# A nanobody against an ASCH domain, side chain by side chain

The surface we are looking at belongs to an ASCH domain-containing protein from Bacteroidota. It takes in a strand rich in aromatic residues, the glycine loop that follows, a helix carrying tyrosines and charged groups, and a polar loop. A nanobody covers this patch, and we will compare a series of its mutants, each with the current lead. Every gain, loss and tie is a computed estimate, and the structures too are modelled rather than measured.

The target sequence: MTQITEYWTQFVNTVKDDSLSNLELSGSFHFGGIEDATSIAALVVDGVKTATGSLLWVFEAENNSVPSVGEYNIITDSENKPVCVIQTISLSVVPFDEVDAQFAFDCGEGDRTLESWREMYWEYIESECQRIEKTPDMKTPLVCEYFKVVYKKPLDKK

The starting nanobody: EVQLVESGGGVVQPGGSLRLSCAASGFSFSRYGMSWVRQAPGKGPEWVSSINSDGSFAMYADSVKGRFTISRDNSKNTLYLQMNSLRPEDTALYYCAWDSRVGRNFGKSSQGTLVTVSS

Numbering runs sequentially along each chain, without an antibody scheme.

## The CDR3 loop

We begin with the binder's Arg101Ser, which leaves predicted binding essentially unchanged. Arginine forms a salt bridge with target Glu123, whereas serine only grazes target Gly32 and Tyr124. The bridge seems to be worth little, as is common when water competes for the charges. The starting design remains the current lead.

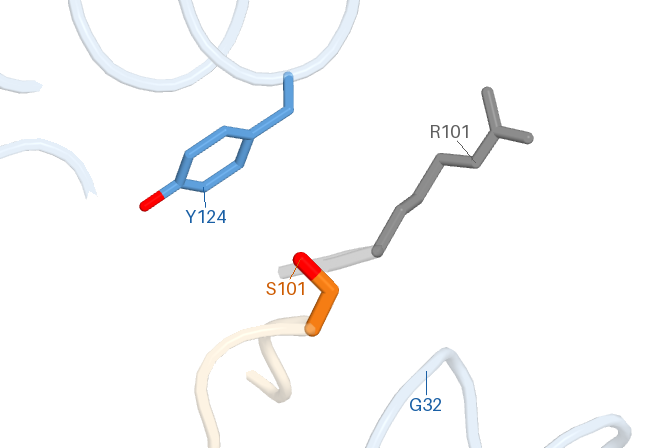
Arg101Ser near target Gly32 and Tyr124, with the old binder laid onto the new pose, the old side chain gray, the new one orange and target residues blue. Dashes in these pictures mark polar contacts in a single prediction; the description keeps to bonds found in a majority of the models.

Gly103Ala is computed to be unfavorable. The glycine makes a backbone-to-backbone hydrogen bond with target Gly32, and the alanine mutant cannot be placed reliably. Perhaps such a close approach leaves little room for a side chain.

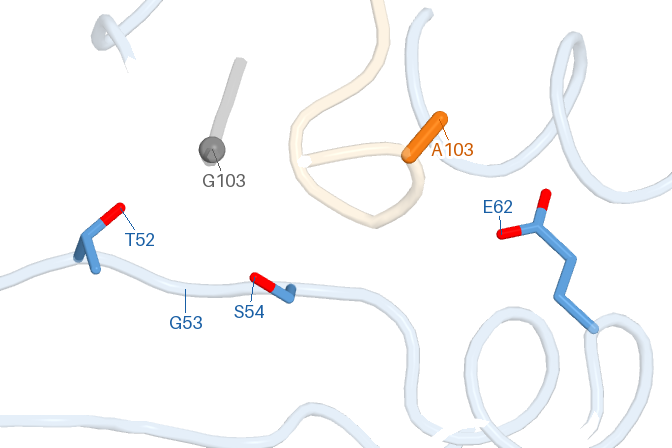
Gly103Ala laid onto the earlier design's pose, with target Thr52, Gly53, Ser54 and Glu62.

With Ser100Ile, predicted affinity decreases. The small serine rests against target Tyr124. Branched isoleucine may crowd that spot, though the mutant's pose is too uncertain to tell us.

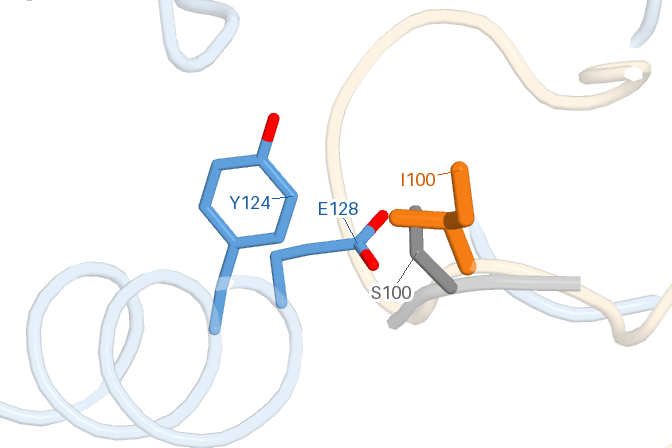
Ser100Ile beside target Tyr124 and Glu128.

The Arg104Asn mutant is expected to be a weaker binder. Arginine lies against target Phe29 and Pro67 and forms salt bridges with Glu71 and Glu145. No dependable pose emerges for asparagine, which presumably lacks the reach and charge for this job.

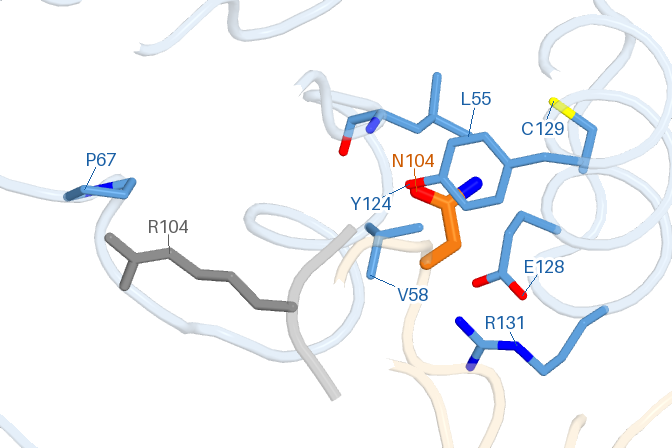
Arg104Asn laid onto the earlier design's pose, with target residues including Leu55, Pro67, Tyr124 and Glu128.

With Phe106Asp, predicted affinity increases, and this mutant becomes the current lead. Aspartate gives up most of the ring's contact with target Ser28 and Phe29, while binder Ser100 gains a backbone hydrogen bond to target Gly33. One reading is that the loop settles better without the bulky ring.

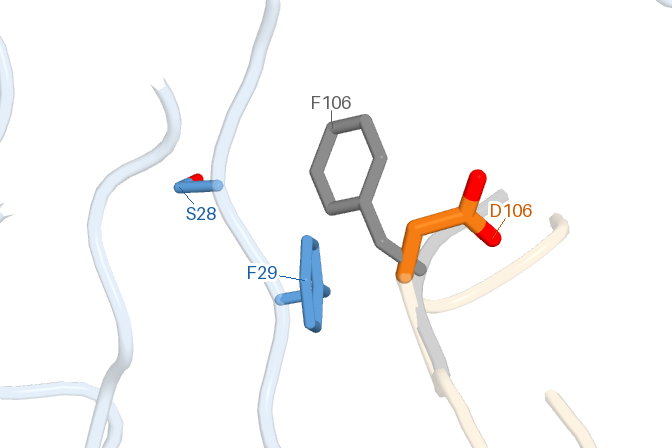
Phe106Asp beside target Ser28 and Phe29.

Arg104Ser, on this new background, sharply reduces predicted binding. Serine is too short and uncharged to replace arginine's pairing with target Glu71 and Glu145. That is a likely cause, although we have no trustworthy pose for the mutant.

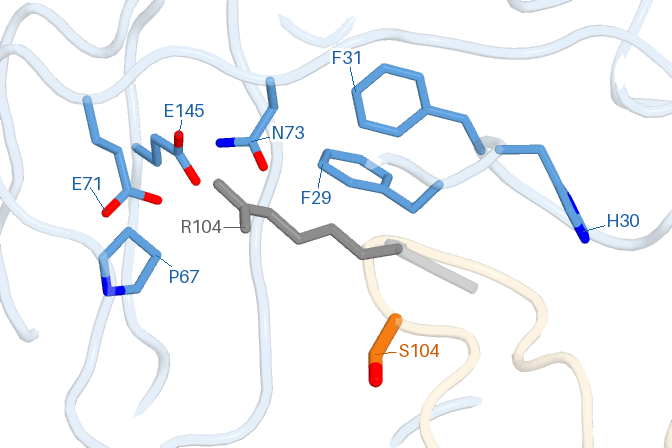
Arg104Ser among target residues including Phe29, Pro67, Glu71 and Glu145.

The Gly103Asp swap is computed to be unfavorable. Aspartate touches and hydrogen bonds to target Ser54 and Tyr124, but glycine's backbone bond to Gly32 disappears, and target Gly33 switches partners from binder Ser100 to Arg101. Together with the alanine result, this suggests that glycine's close backbone fit is worth more than added side-chain contacts.

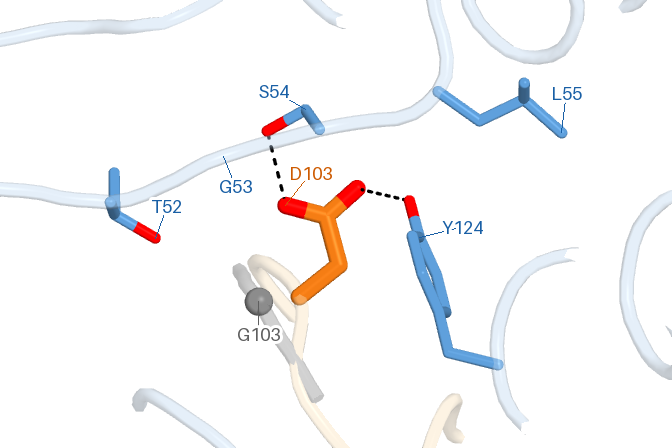
Gly103Asp with target Thr52, Gly53, Ser54, Leu55 and Tyr124.

Arg101Lys improves predicted binding and joins Asp106 in the current lead. The salt bridge to target Glu123 goes, and the lysine's backbone bonds to that of target Gly33. Serine also drops the bridge, with no benefit, so the gain plausibly comes from how the main chain sits against the glycine loop.

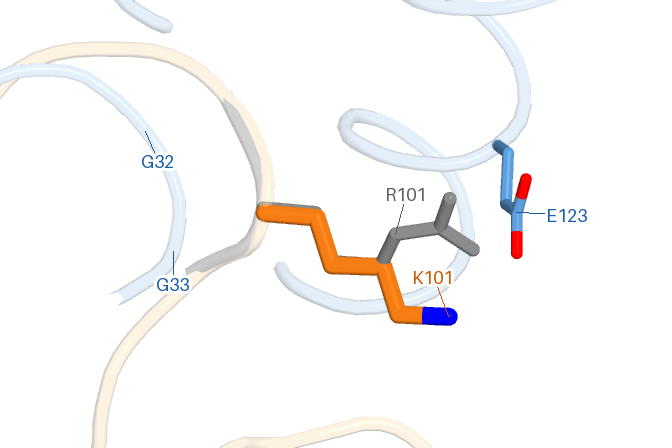
Arg101Lys near target Gly32, Gly33 and Glu123.

## The base of CDR2

For Ser50Val, predicted affinity decreases steeply. Either side chain lies against target Ile34, so the local contact explains little. Elsewhere, binder Lys65 loses its salt bridge to target Glu79, binder Lys101 its bond to Gly33, and binder Tyr32 its packing against Glu128. A somewhat larger group here may shift the whole nanobody.

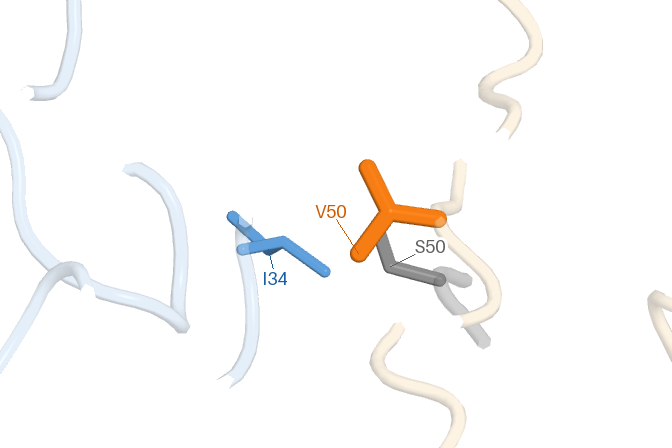
Ser50Val beside target Ile34.

## CDR3 and its flanks

Arg104Leu is computed to be strongly unfavorable. Leucine finds target Phe59 in place of arginine's partners, Phe29, Pro67, Glu71 and Glu145. Binder Ser100, Gly103 and Asn105 also lose hydrogen bonds to the glycine loop, though Lys101 gains a bond there. Arginine appears to anchor CDR3 in a way that hydrophobic contact alone cannot.

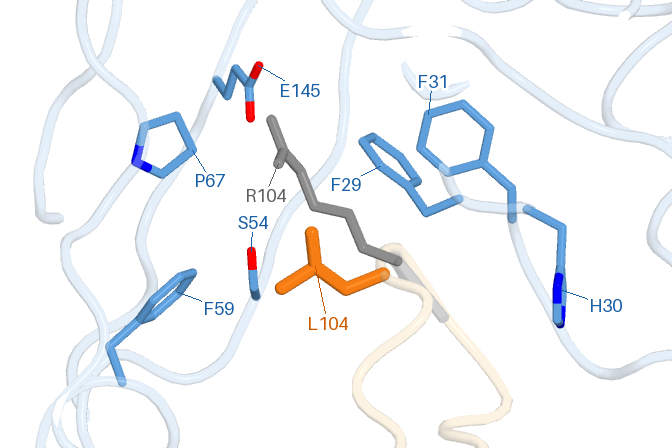
Arg104Leu among target residues including Phe29, Phe59, Pro67 and Glu145.

We expect a weaker binder from Val102Gln. Valine nestles against Met120, Tyr121 and Tyr124 on the target helix. Glutamine keeps the tyrosines but loses the methionine, and binder Lys101 lets go of target Gly33. A polar amide probably suits this hydrophobic patch less well than a compact hydrocarbon.

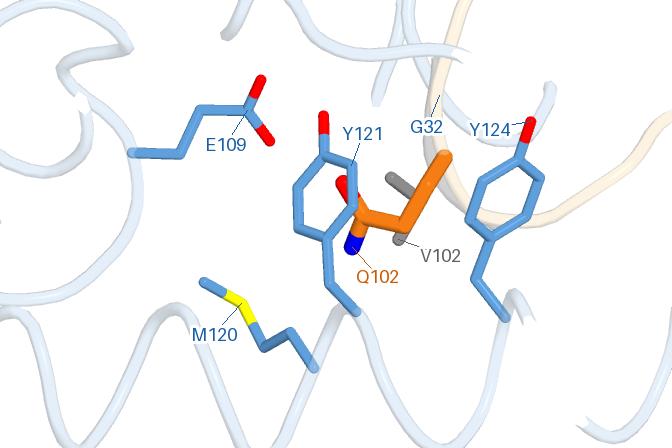
Val102Gln with target residues including Met120, Tyr121 and Tyr124.

Lys108Arg leaves predicted affinity about level, so lysine stays. Both form a salt bridge with target Glu62. Arginine adds packing against that glutamate but brings its charge near target Arg131, and these effects may cancel.

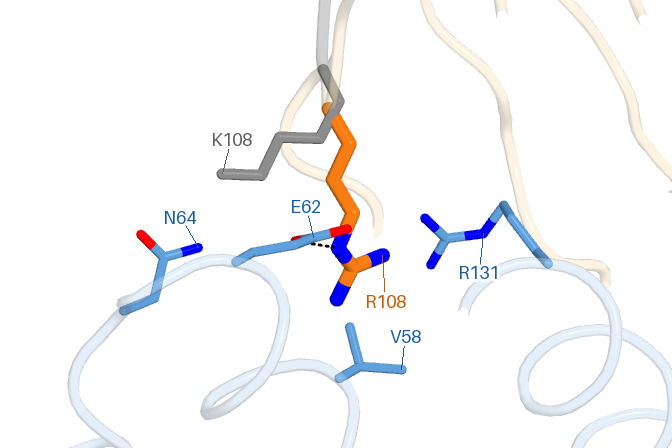
Lys108Arg near target Val58, Glu62, Asn64 and Arg131.

Predicted binding is reduced by Asn105Ser. Serine preserves the backbone hydrogen bond and packing with target His30, but loses asparagine's bond to the backbone of Gly32. The link from binder Ser100 to target Gly33 also goes. The longer amide seems useful for spanning the strand and the glycine loop.

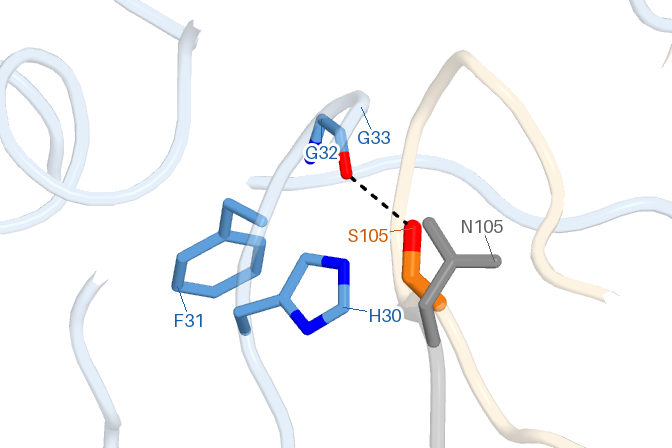
Asn105Ser along target His30, Phe31, Gly32 and Gly33.

Asp99Glu is computed to be favorable and is carried into the current lead. Glutamate keeps the hydrogen bond to target His30 and gives up aspartate's bond to the Ile34 backbone, while binder Ser100 loses its bond to target Gly33. The new contacts are in CDR1. Binder Arg31 trades a hydrogen bond with target Ser127 for a salt bridge with Glu126, and binder Tyr32 gains a hydrogen bond to Ser127 and packing against Arg131. The extra methylene may let the nanobody hold His30 while sitting better on the helix.

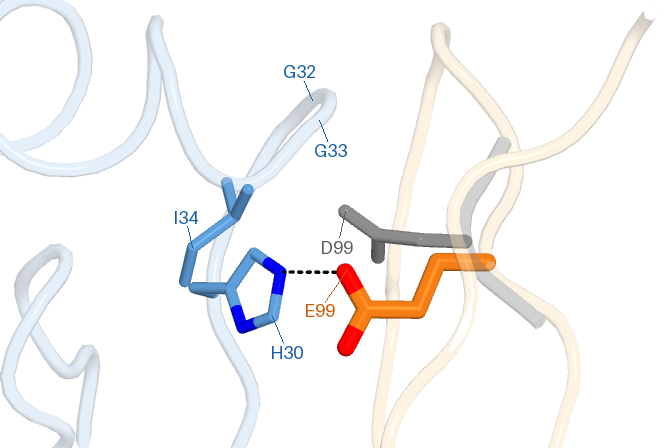
Asp99Glu with target His30, Gly32, Gly33 and Ile34.

## CDR1 and the target helix

The Phe27Gln mutant is expected to be a stronger binder, and it takes over as the current lead. Phenylalanine leans on target Arg131, whereas glutamine merely brushes Gln130. Its neighbours do more, however: binder Ser28 now meets target Gln130 and Arg131, and binder Tyr32 hydrogen bonds to that arginine. Removing the ring may let the rest of CDR1 draw closer.

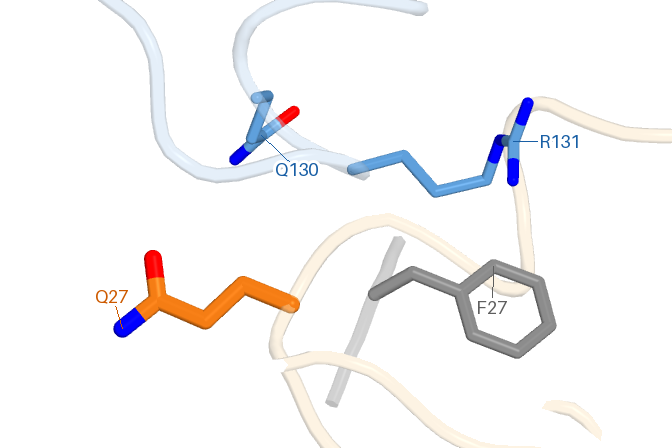
Phe27Gln beside target Gln130 and Arg131.

## The CDR2 face

With Phe57Asn, predicted affinity decreases. The ring covers target Ile34 and Glu35, while asparagine hardly reaches Glu35. Binder Met59 also comes away from target Glu79, and binder Lys108 from target Asn64. This phenylalanine seems to supply a broad surface that a small amide cannot match.

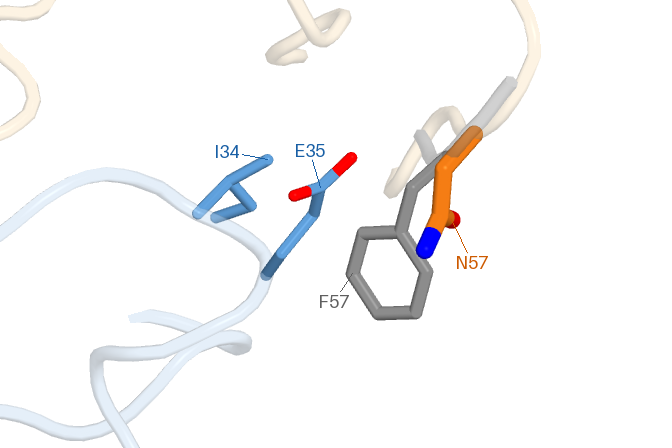
Phe57Asn beside target Ile34 and Glu35.

Ser50Met greatly reduces predicted binding. Methionine touches target His30 as well as Ile34, and binder Arg31 regains its bond to target Ser127. But binder Tyr32 loses its hydrogen bond to target Arg131 and, as with valine, binder Lys65 loses its salt bridge to target Glu79. We can infer that a larger, nonpolar residue here disturbs the fit well beyond its own neighbours.

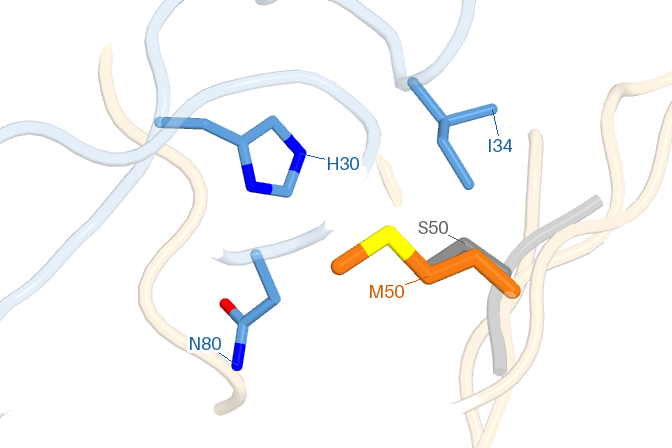
Ser50Met with target His30, Ile34 and Asn80.

## The whole interface

The best design of the series carries Phe27Gln, Asp99Glu, Arg101Lys and Phe106Asp. It is expected to be a much stronger binder than the starting nanobody, and its interface is modelled with confidence.

Its sequence: EVQLVESGGGVVQPGGSLRLSCAASGQSFSRYGMSWVRQAPGKGPEWVSSINSDGSFAMYADSVKGRFTISRDNSKNTLYLQMNSLRPEDTALYYCAWESKVGRNDGKSSQGTLVTVSS

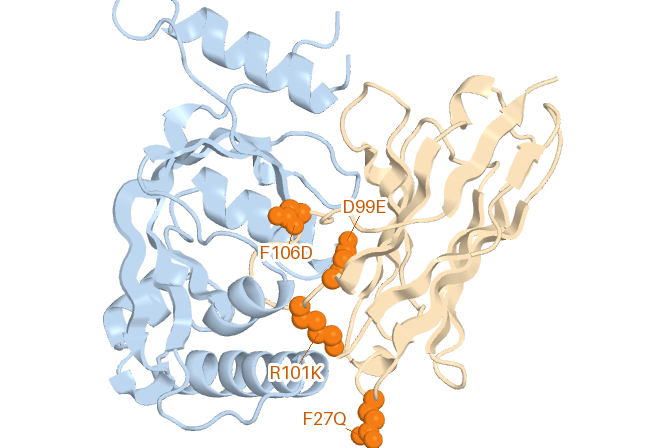
The final complex, with the target pale blue, the binder pale orange and the side chains that differ from the start as orange spheres.

So what does this target want? The predictions favor a CDR3 that lies close along the target backbone from His30 to Gly33. On the binder, that means glycine at 103, a small serine at 100, asparagine at 105 and glutamate at 99. They favor arginine at 104, long and positive enough to pair with target Glu71 and Glu145, and a compact hydrophobic valine at 102 against the helix. Lysine is preferred at 101, although in the final model it is binder Ser100 that bonds to target Gly33.

Around that core, the predictions favor serine at binder position 50 and an aromatic ring at 57, both against target Ile34. At binder positions 27 and 106 they prefer glutamine and aspartate to phenylalanine, apparently because other residues, such as Ser28 and Tyr32 in CDR1, then fit better. The swaps to avoid, by these estimates, are those that add bulk at 50, 100 or 103, shorten and neutralize 104, trim 105, or put a polar amide at 57 or 102.